User: A leucine in a loop of my target, a Sushi domain-containing protein from Microchiroptera, sits at the centre of the site that a designed nanobody is modelled to bind.

The target is: QKTGIWSGPAPRCELSTPGIHCPPPQILRGQISSGQKDQYSYNDTVAFDCSLGFTLKGSKRIRCSAQGTWEPSAPVCEKECQAPPEILNGQKEDRHRMRFEPGTS

The starting nanobody is: QVQLVESGGGLVQAGGSLRLSCAASGYSITNLIMGWYRQAPGKERELVAGIYARTGNPYYADSVKGRFTISRDNAKNTVYLQMNSLKPEDTAVYYCAARDYDDPDRNYWGQGTQVTVSS

Predicted complex (target, then binder):
């Protein structure tokens, strides 16, 4: 009585429209680390990474929604304020608030 | 604990070549975004080249494209920077750097190796 008659699980049958696609995501100063395709369809996921010197802002992973949009929106890579190289073990200084430009004060 | 050890720096005449090595220990370089920065006296540190963890794709600063090549050898857990057609403006301390693919707050730096390009 279920499947035979339909109407069953709504979101699949009628709503799995083959026309839902998302635009290819792009990221400056980074790359897609997984999920790259030529075309993106509903529920596809894409993950990103940034090149050294840039920090990923936003979500590392995004998904193609039923509205044909990426949710959450694609992240951006922002240039880091870098600590001087003598900061080694522990990498603790990630809380440098005002990472002064190196040598610039 | 990841440790990065650079080698291969030295004095070379303009037009010459050097190859820098960065041997990593304590972690697989296939899970590190690795690369090279350089800092010349009186200048800000700048990214020279890098290689992404998962894809292994390289990327370069504009000033070195076509002259420098970054590569990695996963079996030796080492990243290389081949520097060709060196110019005096390439003179700097070169630092190997890495960031963990899974934890972007984990960053690692080597001690640096001097490269001097004479006219």
């Amino acid at each position: 009585q279920k499947t035979g008659i339909w109407s069953g699980p709504a979101p699949r049958c009628e709503l799995s429209t083959p026309g839902i696609h998302c635009p290819p995501p792009q990221i400056l100063r980074g790359q897609i680390s997984s999920g790259q395709k030529d075309q993106y369809s509903y529920n596809d996921t894409v993950a990103f990474d940034c090149s050294l010197g840039f920090t990923l802002k936003g979500s590392k992973r995004i998904r193609c929604s039923a509205q044909g949009t990426w949710e959450p929106s694609a992240p951006v890579c922002e240039k880091e304020c870098q600590a001087p190289p003598e900061i080694l073990n522990g990498q603790k200084e990630d809380r440098h608030r005002m990472r002064f430009e190196p040598g610039t004060s | 604990q990841v440790q990065l050890v650079e080698s291969g720096g030295g004095l070379v005449q303009a037009g010459g070549s050097l190859r820098l090595s960065c041997a990593a220990s304590g972690y697989s370089i296939t899970n590190l975004i690795m690369g090279w920065y350089r800092q010349a006296p009186g200048k800000e540190r700048e990214l020279v080249a890098g290689i992404y963890a998962r894809t292994g794709n390289p990327y370069y600063a504009d000033s070195v494209k076509g002259r420098f090549t970054i590569s990695r050898d996963n079996a030796k857990n080492t990243v290389y920077l081949q520097m060709n057609s060196l110019k005096p403006e390439d003179t700097a301390v070169y630092y190997c750097a890495a960031r963990d693919y899974d934890d972007p707050d984990r960053n690692y730096w080597g001690q640096g190796t001097q490269v001097t390009v004479s006219s």

How do the two fit together?

Model: With each chain numbered sequentially, not by an antibody scheme, that leucine is target Leu52. The binder surrounds it with Ile33, Tyr37, Leu47 and Arg99, and hydrogen-bonds to its backbone through Tyr59. On the target's neighbouring strands, the binder's CDR2 loop meets Gln31, while CDR3 reaches Ser33 and Asp49. All structures and binding changes here are computed predictions, not measurements.

User: Binder Asn107, in CDR3, only grazes target Gln91 and Asp94. Does Asn107 to Tyr compromise binding relative to the starting design, our baseline?

Model: Yes, it is predicted to compromise it. The candidate has no reliable placement on the target, so its contacts cannot tell us why.

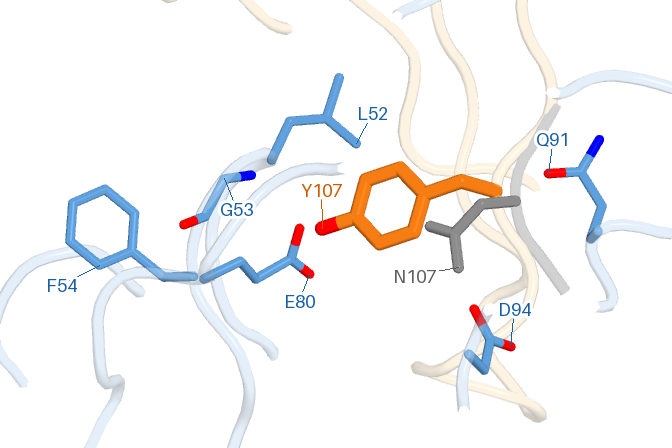
Binder Asn107 to Tyr is overlaid on the earlier pose, with the old side chain gray, the new one orange and target residues, including Gln91 and Asp94, blue. These views use one predicted model apiece and draw its polar contacts as dashes; the description keeps to bonds found in a majority of the models.

User: Binder Arg99, in CDR3, forms a salt bridge with target Asp49, rests against Leu52 and hydrogen-bonds to the backbone of Cys50, Ser51 and Phe54. Might the Arg99 to Leu candidate be expected to bind more poorly?

Model: Yes, far poorer binding is expected, and no clear binding mode emerges. Leucine has neither charge nor side-chain hydrogen-bond donors, which probably costs the binder its hold on this loop.

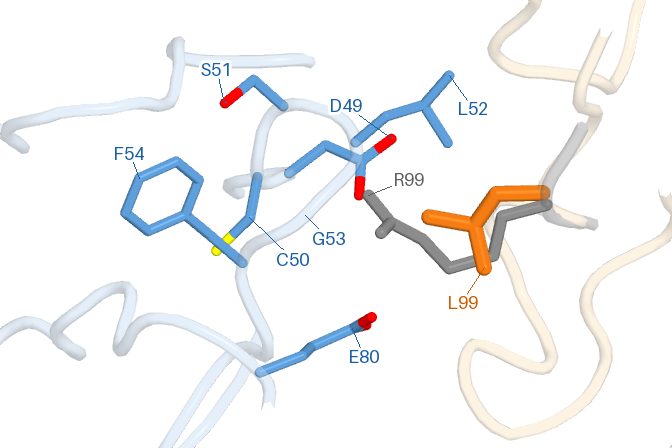
Binder Arg99 to Leu is overlaid near target Asp49 through Phe54.

User: Binder Asp105, in CDR3, lies near another negative charge, target Asp94. Describe how the Asp105 to Tyr candidate binds compared with the baseline.

Model: It is predicted to bind much as the baseline does, so the mutation is not kept. Tyrosine removes the like charge but finds no lasting partner, suggesting that any repulsion matters little.

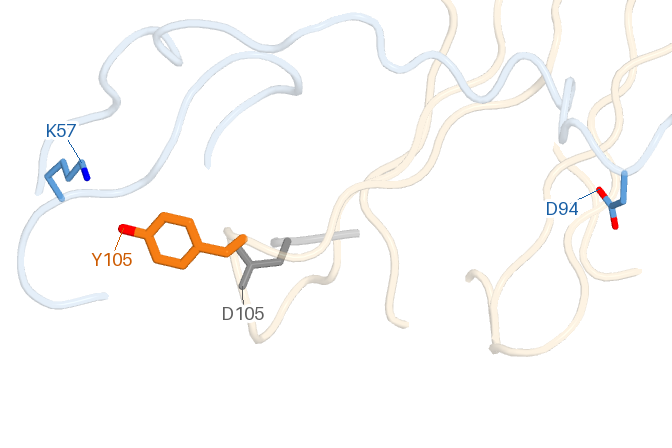
Binder Asp105 to Tyr is shown with target Lys57 and Asp94.

User: Back at the binder's light contact with target Gln91 and Asp94, does Asn107 to Pro compromise binding?

Model: Yes, modelled binding is weaker, and the pose is uncertain. Proline restricts the backbone and lacks an amide hydrogen, so it may disturb the shape of CDR3.

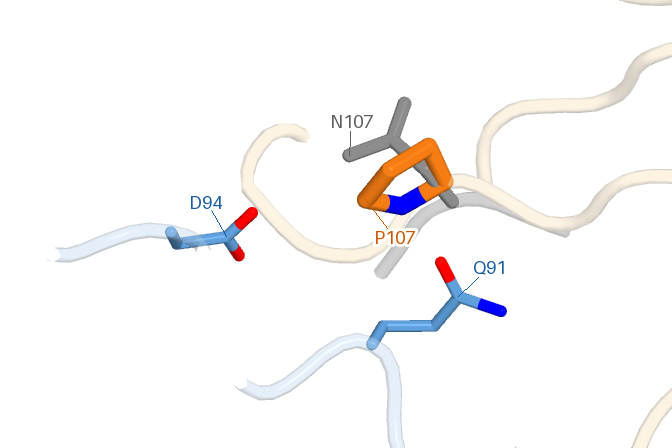
Binder Asn107 to Pro is overlaid near target Gln91 and Asp94.

User: Binder Tyr59, in CDR2, lies against target Ser51 and hydrogen-bonds to the Leu52 backbone. Might Tyr59 to Phe be expected to weaken binding?

Model: Yes, much weaker binding is expected, with no dependable pose. Phenylalanine keeps the ring and lacks only the hydroxyl, which points to the hydrogen bond as the important loss.

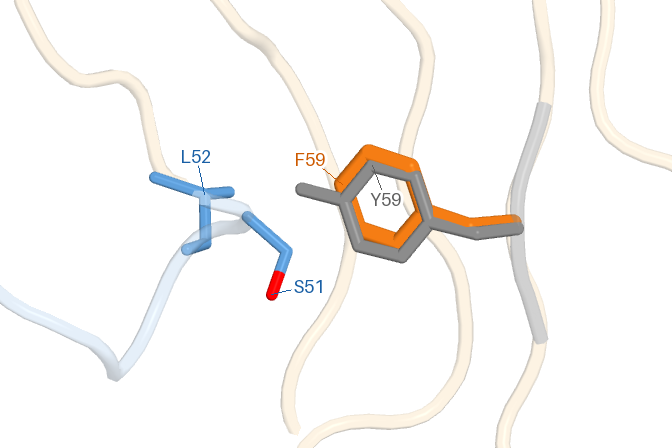
Binder Tyr59 to Phe is overlaid near target Ser51 and Leu52.

User: Describe how binder Tyr59 to Leu, at the same contact with target Ser51 and Leu52, compares with the baseline.

Model: It is predicted to bind far more weakly, and its placement is unresolved. Leucine gives up both the hydroxyl and the flat ring, and hydrophobicity alone seems no substitute.

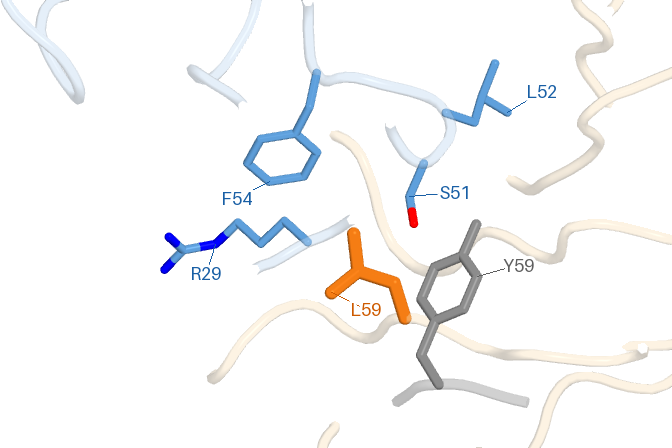
Binder Tyr59 to Leu is shown with target Arg29, Ser51, Leu52 and Phe54.

User: Does binder Asn107 to Met, replacing the amide that brushes target Gln91 and Asp94, compromise binding?

Model: Yes, severely in the prediction, which offers no trustworthy pose. Methionine is flexible, so backbone restriction cannot be the whole story at this position. The small polar amide itself may matter.

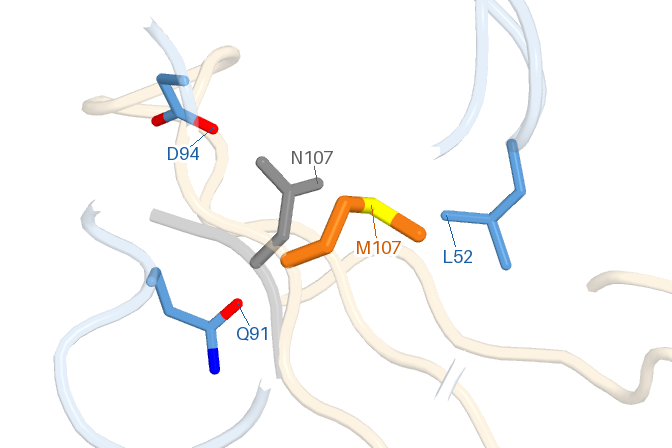
Binder Asn107 to Met is overlaid near target Leu52, Gln91 and Asp94.

User: Binder Arg99 to Asn puts an amide where arginine engages target Asp49 and the loop around Leu52. Might this candidate bind more poorly?

Model: Yes, far poorer binding is expected, without a settled pose. Asparagine can donate hydrogen bonds, but it is neutral and probably too short to span arginine's partners.

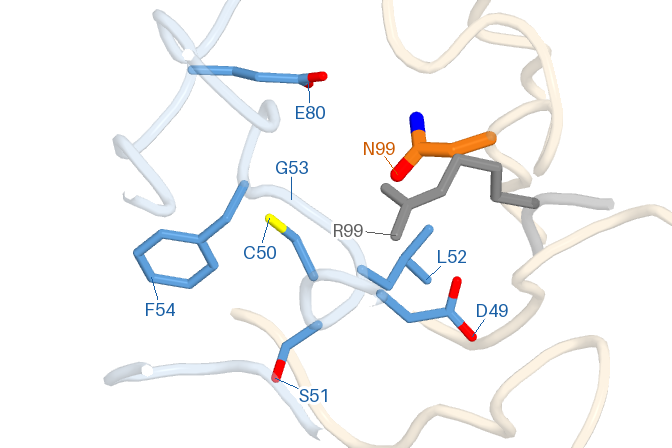
Binder Arg99 to Asn is shown with target Asp49 through Phe54 and Glu80.

User: Binder Asn107 to Arg brings a positive charge to the slight contact with target Gln91 and Asp94. Describe how it binds compared with the baseline.

Model: Its computed binding is much weaker. No convincing pose supports a salt bridge to target Asp94. Since aromatic, cyclic, hydrophobic and charged replacements all lose ground, asparagine may be helping to shape CDR3.

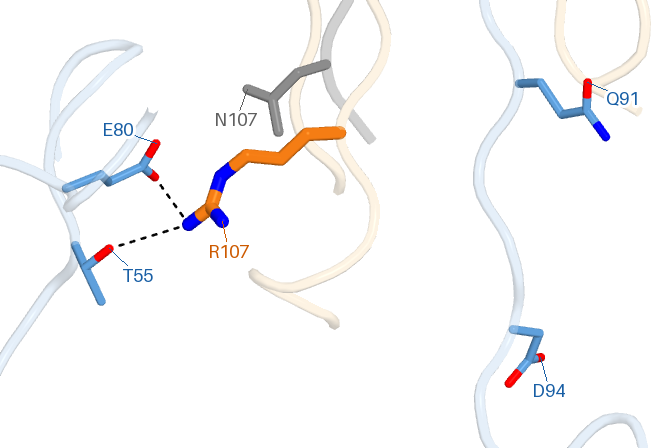
Binder Asn107 to Arg is shown with target Thr55, Glu80, Gln91 and Asp94.

User: Binder Tyr59 to Arg changes the donor that sits on target Ser51 and bonds to the Leu52 backbone. Does it compromise binding?

Model: Yes, predicted binding falls sharply, and the arrangement of the complex is unclear. Having a donor is apparently not enough. Tyrosine's rigid ring may hold its hydroxyl just where the target backbone can use it.

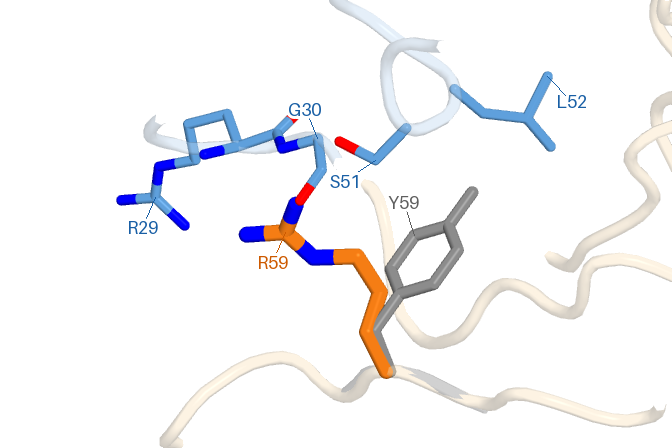
Binder Tyr59 to Arg is overlaid near target Arg29, Gly30, Ser51 and Leu52.

User: Binder Tyr108, in CDR3, makes only glancing contact with target Gln91. Might the Tyr108 to Asn candidate be expected to bind more poorly?

Model: Yes, it should bind far more poorly, and it cannot be placed with confidence. So faint a contact does not explain the loss, though the ring might support the nanobody's own structure.

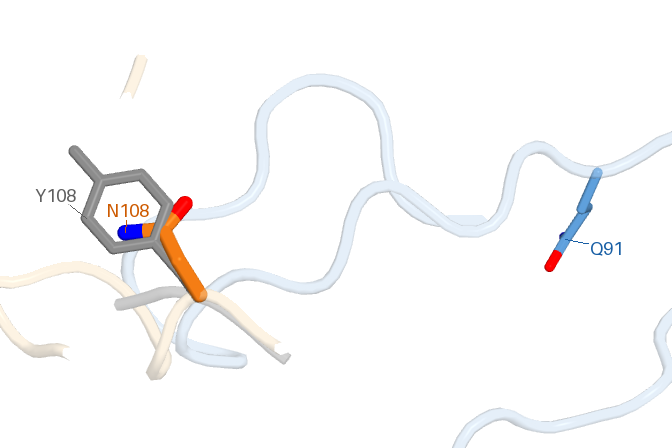
Binder Tyr108 to Asn is shown with target Gln91.

User: Binder Arg54, in CDR2, just reaches target Ser33. Describe how the Arg54 to Leu candidate binds compared with the baseline.

Model: It is predicted to bind more tightly and becomes the new baseline. Leucine also only skims target Ser33, so direct contact does not explain the gain. The binder shifts, and a shorter, uncharged side chain may allow a better overall fit.

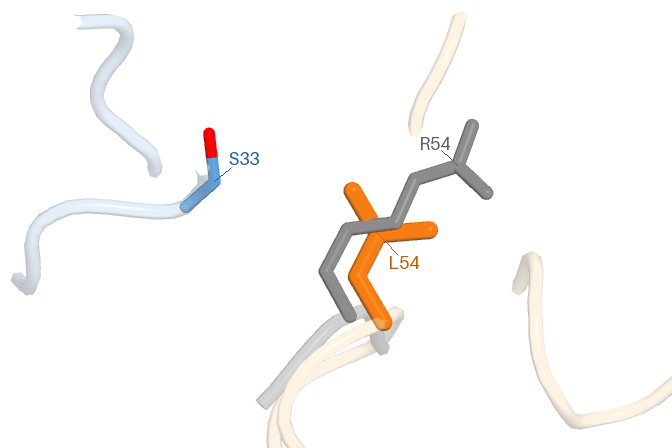
Binder Arg54 to Leu is shown near target Ser33, with the old binder overlaid on the new pose.

User: In this baseline, binder Ile33 in CDR1 rests against target Leu52. Does Ile33 to Asn compromise binding?

Model: No, it is a predicted improvement, and the baseline now carries both Leu54 and Asn33. The pose adjusts, and asparagine keeps the contact with target Leu52 while adding a hydrogen bond to Asp49. A compact side chain may suit this boundary between a hydrophobic residue and an acid better than branched isoleucine does.

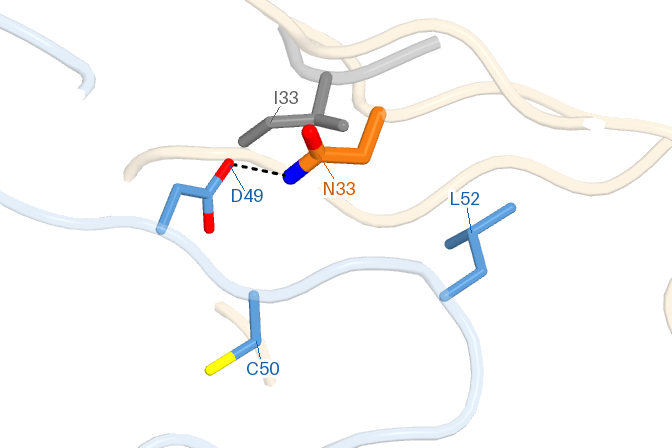
Binder Ile33 to Asn is shown with target Asp49, Cys50 and Leu52.

User: Binder Ala53, in CDR2, lightly touches target Gln31 and Asp49. Might the Ala53 to Ile candidate bind more poorly?

Model: Yes, much poorer binding is expected. Isoleucine only grazes target Asp49, and the binder moves. Binder Tyr52 gains a hydrogen bond to target Ser51, but binder Asn33 and Tyr101 lose theirs to target Asp49 and Ser33, respectively, and binder Arg99 no longer presses against target Leu52. The added bulk probably nudges the interface out of register.

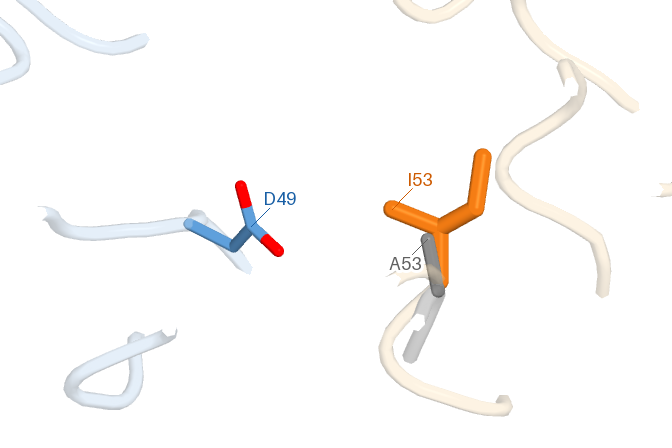
Binder Ala53 to Ile is shown with target Asp49.

User: In the baseline, binder Arg99 still holds target Leu52 and the backbone of Cys50, Ser51 and Phe54, but its salt bridge is now with Glu80. Describe how Arg99 to Gly compares.

Model: It is modelled to bind far more weakly, with no well-defined pose. Glycine removes the side chain altogether. Like the leucine and asparagine mutations, this suggests that the site needs arginine's reach, charge and spread of donors.

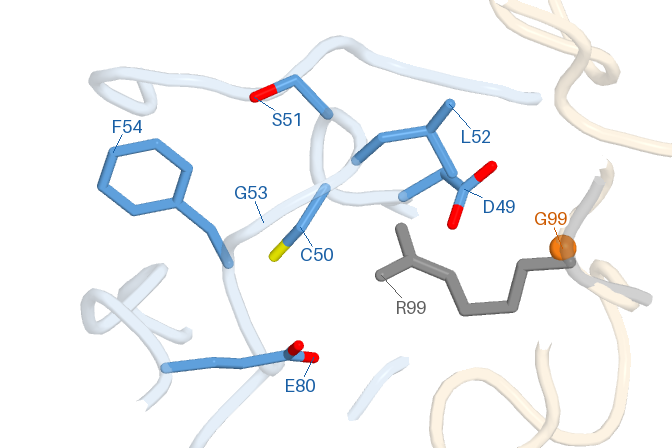
Binder Arg99 to Gly is overlaid near target Asp49 through Phe54 and Glu80.

User: Binder Asp105 now brushes target His96 and Arg97. Does Asp105 to Glu compromise binding?

Model: No, its predicted binding roughly matches the baseline, which stays unchanged. The pose moves and the longer acid makes no persistent contact, so the extra reach seems to add nothing.

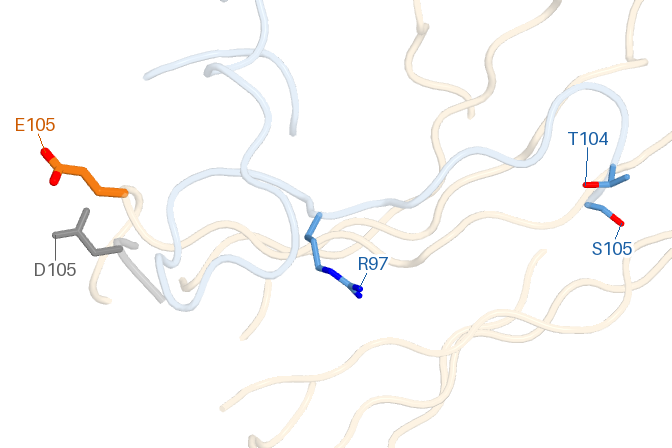
Binder Asp105 to Glu is shown with target Arg97, Thr104 and Ser105.

User: At that same faint contact with target His96 and Arg97, might binder Asp105 to Trp be expected to weaken binding?

Model: No, computed binding is similar, and Asp105 stays. In a shifted pose, tryptophan lies against Arg97 and Arg99 of the target. Aromatic rings often pair well with arginine, but added contact at this edge appears to bring no net benefit.

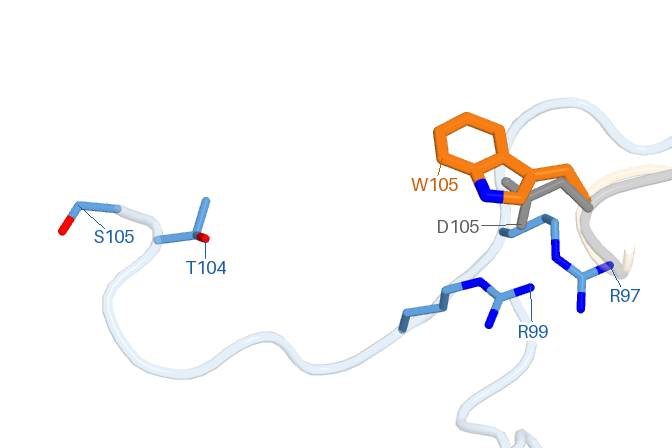
Binder Asp105 to Trp is shown with target Arg97, Arg99, Thr104 and Ser105.

User: Binder Tyr59 still sits on target Ser51 and bonds to the Leu52 backbone. Describe how Tyr59 to Phe fares with Asn33 and Leu54 in the binder.

Model: It is again predicted to bind far more weakly than the baseline. This time there is a shifted pose to inspect, in which the ring contacts target Ser51 and Leu52 without the hydrogen bond. That strengthens the inference that packing cannot replace the hydroxyl.

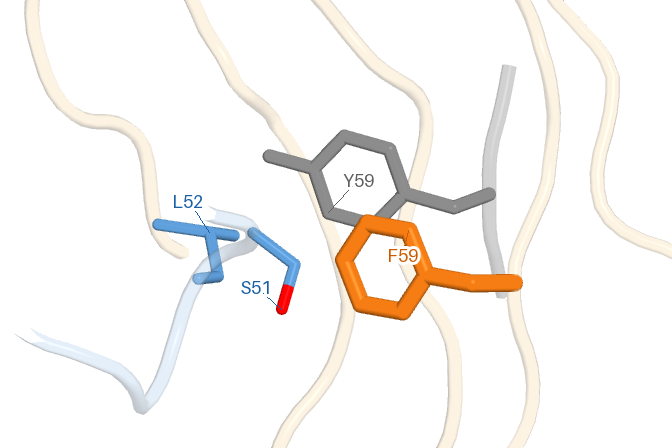
Binder Tyr59 to Phe is shown with target Ser51 and Leu52.

User: Binder Asn33 hydrogen-bonds to target Asp49 and leans on Leu52. Does Asn33 to Ala compromise binding?

Model: No, it about matches the baseline in the prediction, so Asn33 is retained. Alanine loses the hydrogen bond and scarcely reaches target Leu52, but the binder shifts, and its Tyr52 gains contact with target Cys50 and a hydrogen bond to Ser51. These may compensate, or asparagine's advantage over isoleucine may owe more to shedding hydrophobic bulk than to its hydrogen bond.

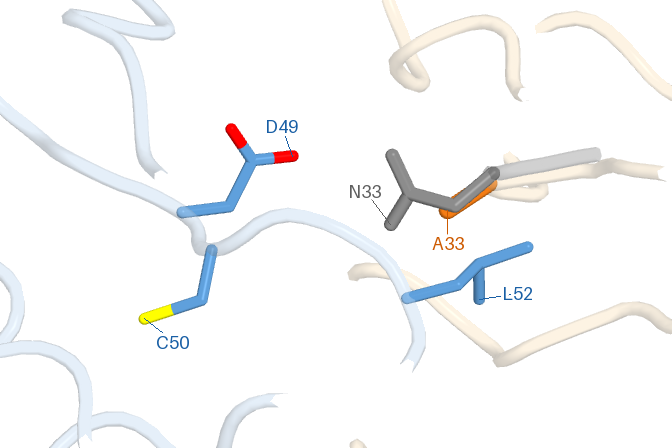
Binder Asn33 to Ala is shown with target Asp49, Cys50 and Leu52.

User: Which design comes out best overall?

Model: The candidate carrying Arg54 to Leu and Ile33 to Asn is predicted to bind far better than the starting nanobody, although confidence in its modelled interface is moderate.

Its sequence is: QVQLVESGGGLVQAGGSLRLSCAASGYSITNLNMGWYRQAPGKERELVAGIYALTGNPYYADSVKGRFTISRDNAKNTVYLQMNSLKPEDTAVYYCAARDYDDPDRNYWGQGTQVTVSS

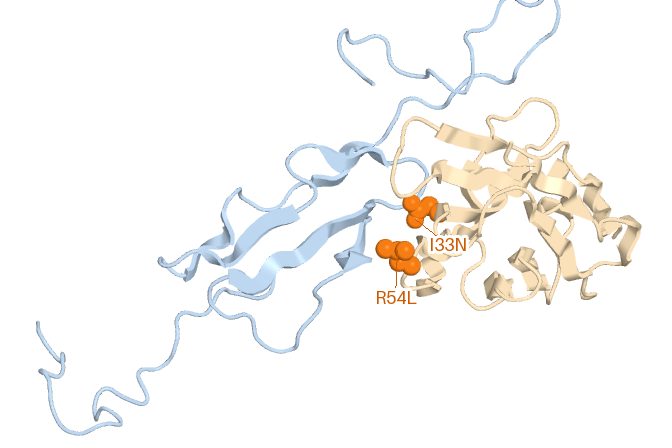
The whole final complex has the target in pale blue and the binder in pale orange, with binder Asn33 and Leu54 as orange spheres.

User: What does this target want from a binder?

Model: The predictions favor enclosing the side chain of target Leu52, helped by binder framework residues Tyr37 and Leu47, while hydrogen-bonding to the backbone around it. The clearest preferences are for arginine at binder position 99, which reaches both that backbone and a nearby acid, and tyrosine at 59, with its hydroxyl intact. Binder Tyr52, Thr55 and Asn57 gather around target Gln31, and binder Tyr101 covers target Ser33, Asp49 and Lys60, though no mutation tests these or the framework pair.

Elsewhere on the binder, the predictions favor a small residue such as asparagine or alanine at 33, and leucine over arginine at 54. Position 105 accepts acidic or aromatic side chains with little change. They argue against replacing Arg99 or Tyr59, adding isoleucine's bulk at Ala53, or treating Asn107 and Tyr108 as free positions simply because they hardly touch the target.